The binder covers a patch of a bacterial NUDIX domain-containing protein made of a strand, a long loop and the short helices at either end of that loop. It is a 122-residue nanobody, numbered sequentially rather than by an antibody scheme. Nothing here is measured: structures and binding effects alike are computational predictions.

Target: MSGKSAANSAADTSWESDGPRTHRVAVGAYIFREGRVLLVKRMNPPYTFAPPGGRLNVGEDPETGLRREVREETGLEIELLGLAHYWYGSMDGAKPELLCMNFLAESAEEDVRLSDEHSASVWASRADIESGTIQTLDEKGYGYRPEDILLAFDLYLQRQGVAR

Starting nanobody: EVQLQASGGGFVQPGGSLRLSCAASGSPISRYSVGWFRQAPGKEREFVSAIYSYGGGKSYYADSVKGRFTISRDNSKNTVYLQMNSLRAEDTATYYCAPLGWGPGGGYYKYWGQGTQVTVSS

At the outset, the binder's CDR3 reaches from the target's strand at Y86 and W87 to its loop at G141 through Y144. CDR2 lies near the target's S131 and P146, and framework residues F47 and Y60 rest on the target's E139. Each round edits the best design so far, the incumbent, and is compared with it.

## Round 1: Y54N

The Y54N variant's predicted grip on the target is much tighter than before. In CDR2, tyrosine lay against the target's G132 and P146. Asparagine keeps P146, meets E130 and hydrogen-bonds to the backbone of I129, suggesting that a short polar group suits this helix end. The edit is kept.

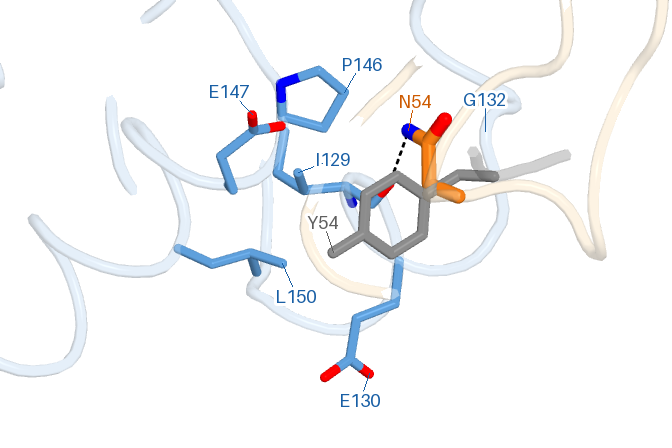
Y54N near the target's I129, E130 and P146, with the old side chain gray, the new one orange and target residues blue. Throughout, dashed lines are the polar contacts of just the one model drawn; only those that persist from model to model count as bonds in the text.

## Round 2: L100I

L100I is likely a large setback. Both side chains touch the target's G141, but elsewhere in CDR3, G103 loses its backbone bond to the target's Y88 and P104 leaves Y86. A new bond from binder S33 to the target's E147 apparently cannot compensate. Leucine stays.

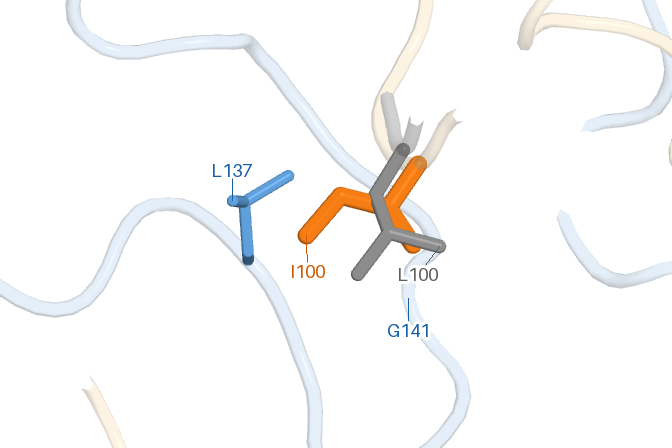
L100I beside the target's L137 and G141.

## Round 3: Y52H and G103R

With Y52H and G103R, predicted binding improves over the incumbent. In CDR2, histidine still rests on the target's L137 and bonds to the D138 backbone, but drops tyrosine's bond to L137. In CDR3, arginine retains glycine's backbone bond to the target's Y88 while bringing a like charge near R145. These contacts do not explain the gain. Both edits carry forward.

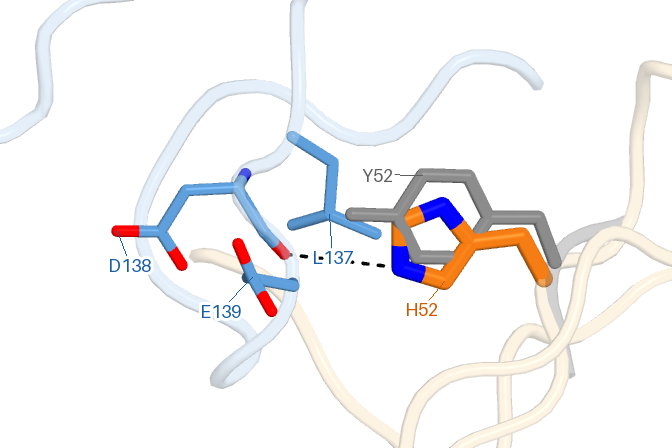
Y52H with the target's L137, D138 and E139.

## Round 4: L100Y

On this prediction, L100Y would make binding much weaker. Leucine sat against the target's G141, whereas the tyrosine variant cannot be placed reliably. The ring may be too bulky so close to the target's backbone. The edit is dropped.

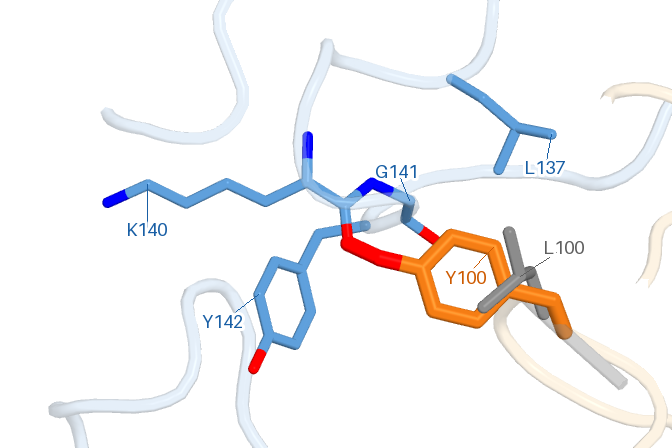
L100Y near the target's L137, K140, G141 and Y142.

## Round 5: G55Y

Following G55Y, the modelled complex is far less stable. The incumbent's glycine makes a backbone bond with the target's E130. Tyrosine instead contacts Q135, T136 and L137, while the binder's N54 loses both I129 and P146. Accommodating the ring seems to pull CDR2 off its helix, and glycine stays.

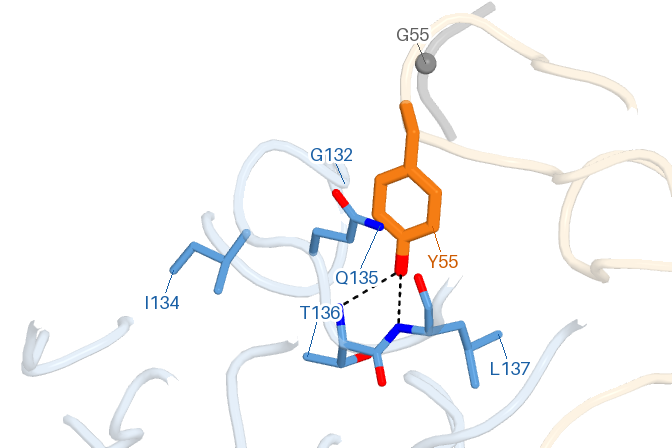
G55Y near the target's Q135, T136 and L137, with the old binder laid onto the new pose.

## Round 6: G101D and K110H

With G101D and K110H, the predicted grip is much looser. These CDR3 positions supplied a backbone bond to the target's G141 and a salt bridge to its E97, and no dependable pose emerges without the original residues. Crowding at 101 or lost charge at 110 could be responsible. Neither edit survives.

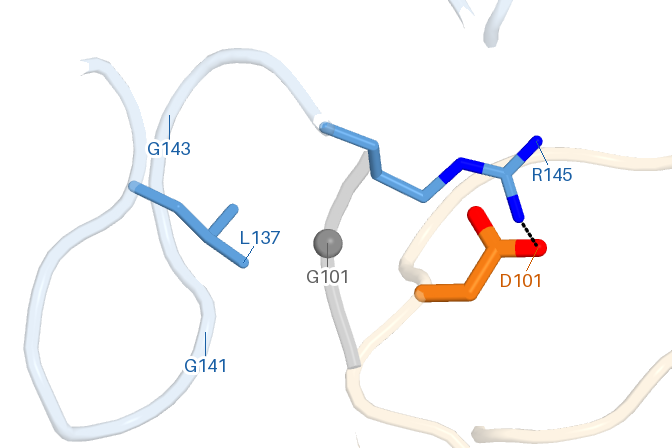
G101D near the target's G141, G143 and R145.

## Round 7: Y32H and G55A

Y32H with G55A is likely a setback. In CDR1, histidine hydrogen-bonds to the target's E147, which tyrosine only grazed. Alanine preserves the backbone bond to the target's E130, yet binder N54 slips off P146 and F47 off K140. A small shift may outweigh the new bond, and the pair is discarded.

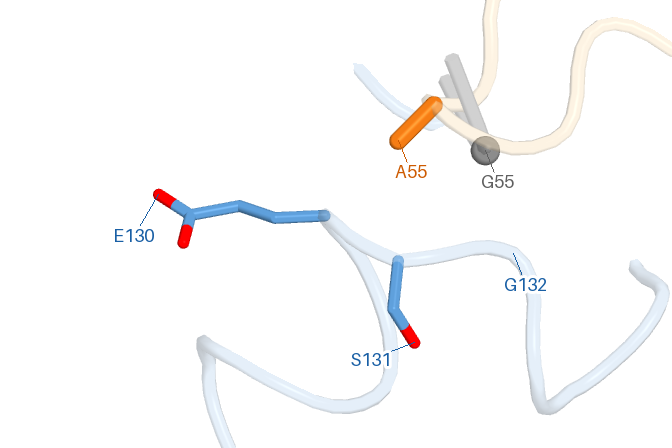
G55A beside the target's E130, S131 and G132.

## Round 8: G107L and K110T

With G107L and K110T, computed binding deteriorates sharply. Glycine brushed the target's Y88, and leucine merely brushes Y86. Threonine, short and neutral, gives up lysine's salt bridge to the target's E97, while binder Y108 and Y109 lose contacts with K140 and Y142. The lost charge pair is a plausible cause, though not isolated. The incumbent stands.

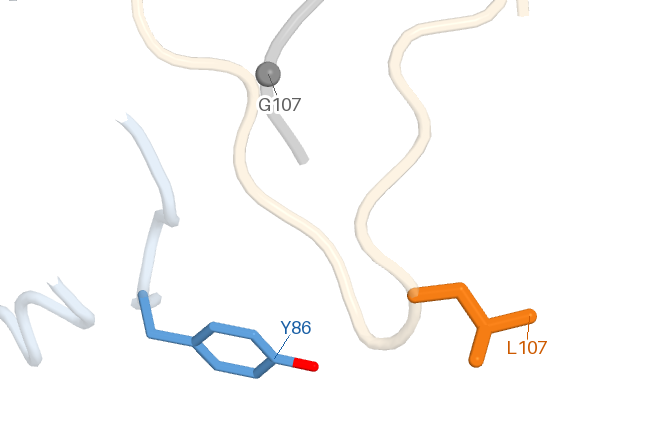
G107L near the target's Y86, with the old binder laid onto the new pose.

## Round 9: L100F and P104L

On this prediction, L100F and P104L would weaken binding greatly. The original residues rested on the target's G141 and Y86 respectively, but the variant has no trustworthy pose. This echoes the earlier ring at 100, although losing proline's rigidity could also matter. Both are dropped.

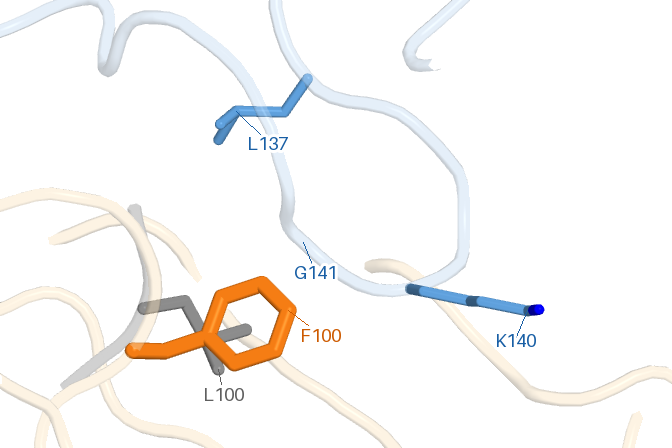
L100F near the target's L137, K140 and G141.

## Round 10: G101H and P104D

Following G101H and P104D, the predicted complex is much less stable, and its arrangement is uncertain. Histidine adds bulk where glycine bonded to the target's G141 backbone, and aspartate puts charge where proline lay on Y86. Either could unseat CDR3, and neither is kept.

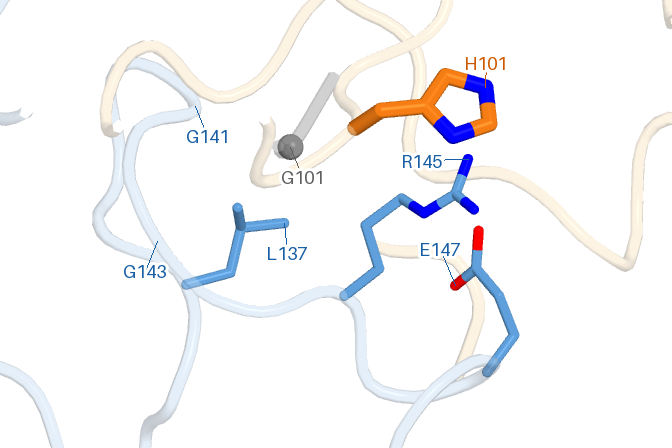
G101H near the target's G141, G143 and R145, with the variant laid onto the earlier design's pose.

## Round 11: Y32N and L100I

The Y32N and L100I variant's predicted grip is tighter than before. Asparagine, like tyrosine, only skims the target's E147, while isoleucine now contacts L137 as well as G141. L100I alone fared badly in round 2, so its effect may depend on Y32N or on the H52 and R103 acquired since. Both edits join the incumbent.

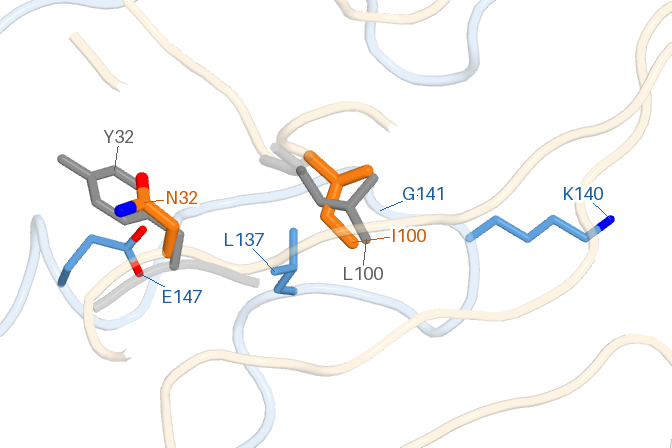
L100I and Y32N with the target's L137, G141 and E147.

## Round 12: G106S, G107N and Y108F

Together, G106S, G107N and Y108F are likely an improvement. Both glycines grazed the target's Y88. Serine makes no lasting contact, but asparagine bonds to the Y88 backbone. Phenylalanine loses tyrosine's bond to the target's K140 and lies across G141 and Y142, while binder Y109 gains a bond to E97. The benefit may be shared, and all three are kept.

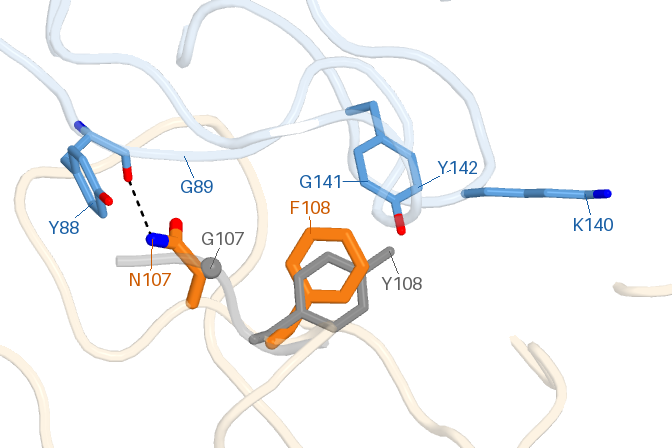
Y108F and G107N with the target's Y88, G141 and Y142.

## Round 13: P104V and Y109N

With P104V and Y109N, modelled binding falls far below the incumbent's. Valine still touches the target's Y86. Tyrosine, however, spanned the target's G89, S90, G93, E97 and Y142, bonding to S90 and E97, and asparagine holds none of them. Binder K110 also loses its salt bridge. The missing tyrosine looks the likelier cause, and both edits are rejected.

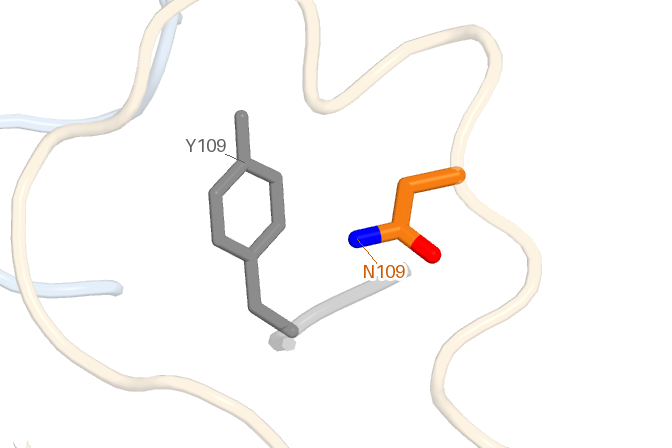
Y109N, with the old binder laid onto the new pose and no target residue close enough to draw.

## Round 14: K58Q, R103V and F108I

On this prediction, K58Q, R103V and F108I would make binding weaker. Position 58 in CDR2 only brushes the target's G132 either way. Valine removes the like charge near the target's R145 and packs there, but loses the backbone bond to Y88. Isoleucine abandons phenylalanine's contacts with G141 and Y142. These losses probably outweigh any electrostatic relief, so the incumbent remains.

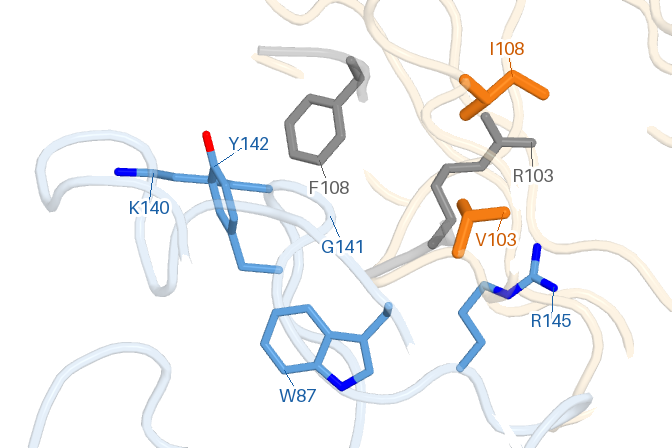
R103V and F108I near the target's G141, Y142 and R145.

## Round 15: N32D

Following N32D, the computed complex is far less stable. A neutral amide at the edge of the target's E147 becomes a negative charge beside another, and binder N107 and Y109 lose their bonds to the Y88 and S90 backbones. Repulsion is the natural inference, since size hardly changes. Asparagine stays.

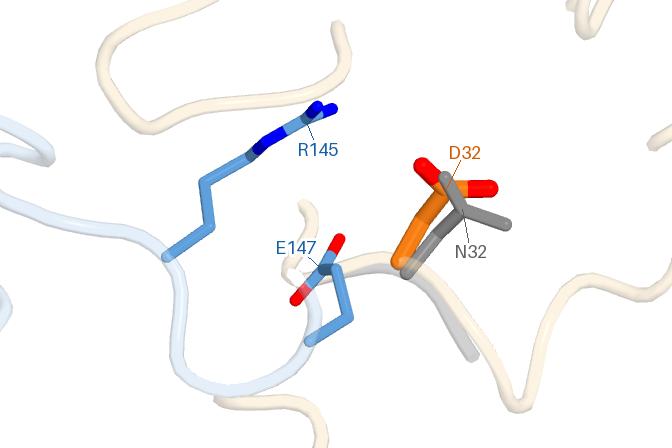
N32D near the target's R145 and E147.

## Round 16: W102G and P104F

With W102G and P104F, the predicted grip is much looser. Tryptophan nestled among the target's P46, W87, M91, G143 and Y144, bonding to the S90 and G143 backbones. Glycine offers only a backbone bond to R145. Phenylalanine keeps proline's contact with the target's Y86, so the vacated tryptophan site is the stronger suspect. Both edits are dropped.

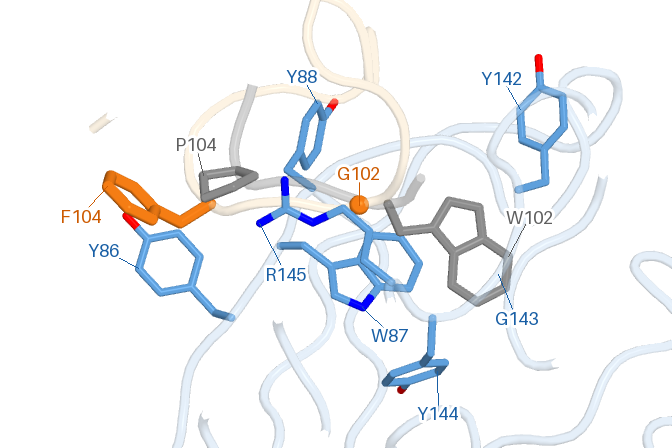
W102G and P104F with the target's Y86, W87, Y144 and R145.

## What this target wants

The best design comes from round 12 and is predicted to bind far better than the start, with a confidently modelled interface. It carries Y32N, Y52H, Y54N, L100I, G103R, G106S, G107N and Y108F.

Final nanobody: EVQLQASGGGFVQPGGSLRLSCAASGSPISRNSVGWFRQAPGKEREFVSAIHSNGGGKSYYADSVKGRFTISRDNSKNTVYLQMNSLRAEDTATYYCAPIGWRPGSNFYKYWGQGTQVTVSS

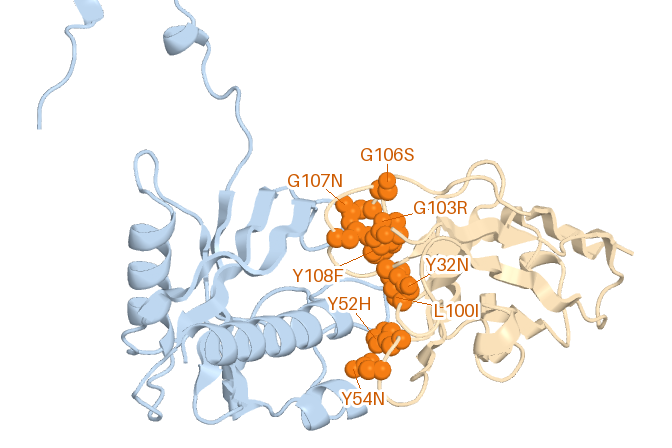
The final complex, with the target pale blue, the binder pale orange and side chains that differ from the start as orange spheres.

The predictions favor an aromatic CDR3, with W102 against the target's W87 and M91, F108 over G141 and Y142, and Y109 beside S90 and E97. Around these, they favor an aliphatic residue at binder position 100, glycine at 101, proline at 104 and a positive K110 facing the target's E97. Most of these preferences come from combined edits, so individual contributions remain uncertain.

They also favor hydrogen bonds to the target's exposed backbone: the binder's N54 to I129, H52 to D138 and N107 to Y88, alongside main-chain bonds from G55, G101 and R103. Y54N is the clearest single gain. The changes to avoid are rings at binder positions 55 and 100, a negative charge at 32 beside the target's E147, and smaller replacements for the CDR3 aromatics.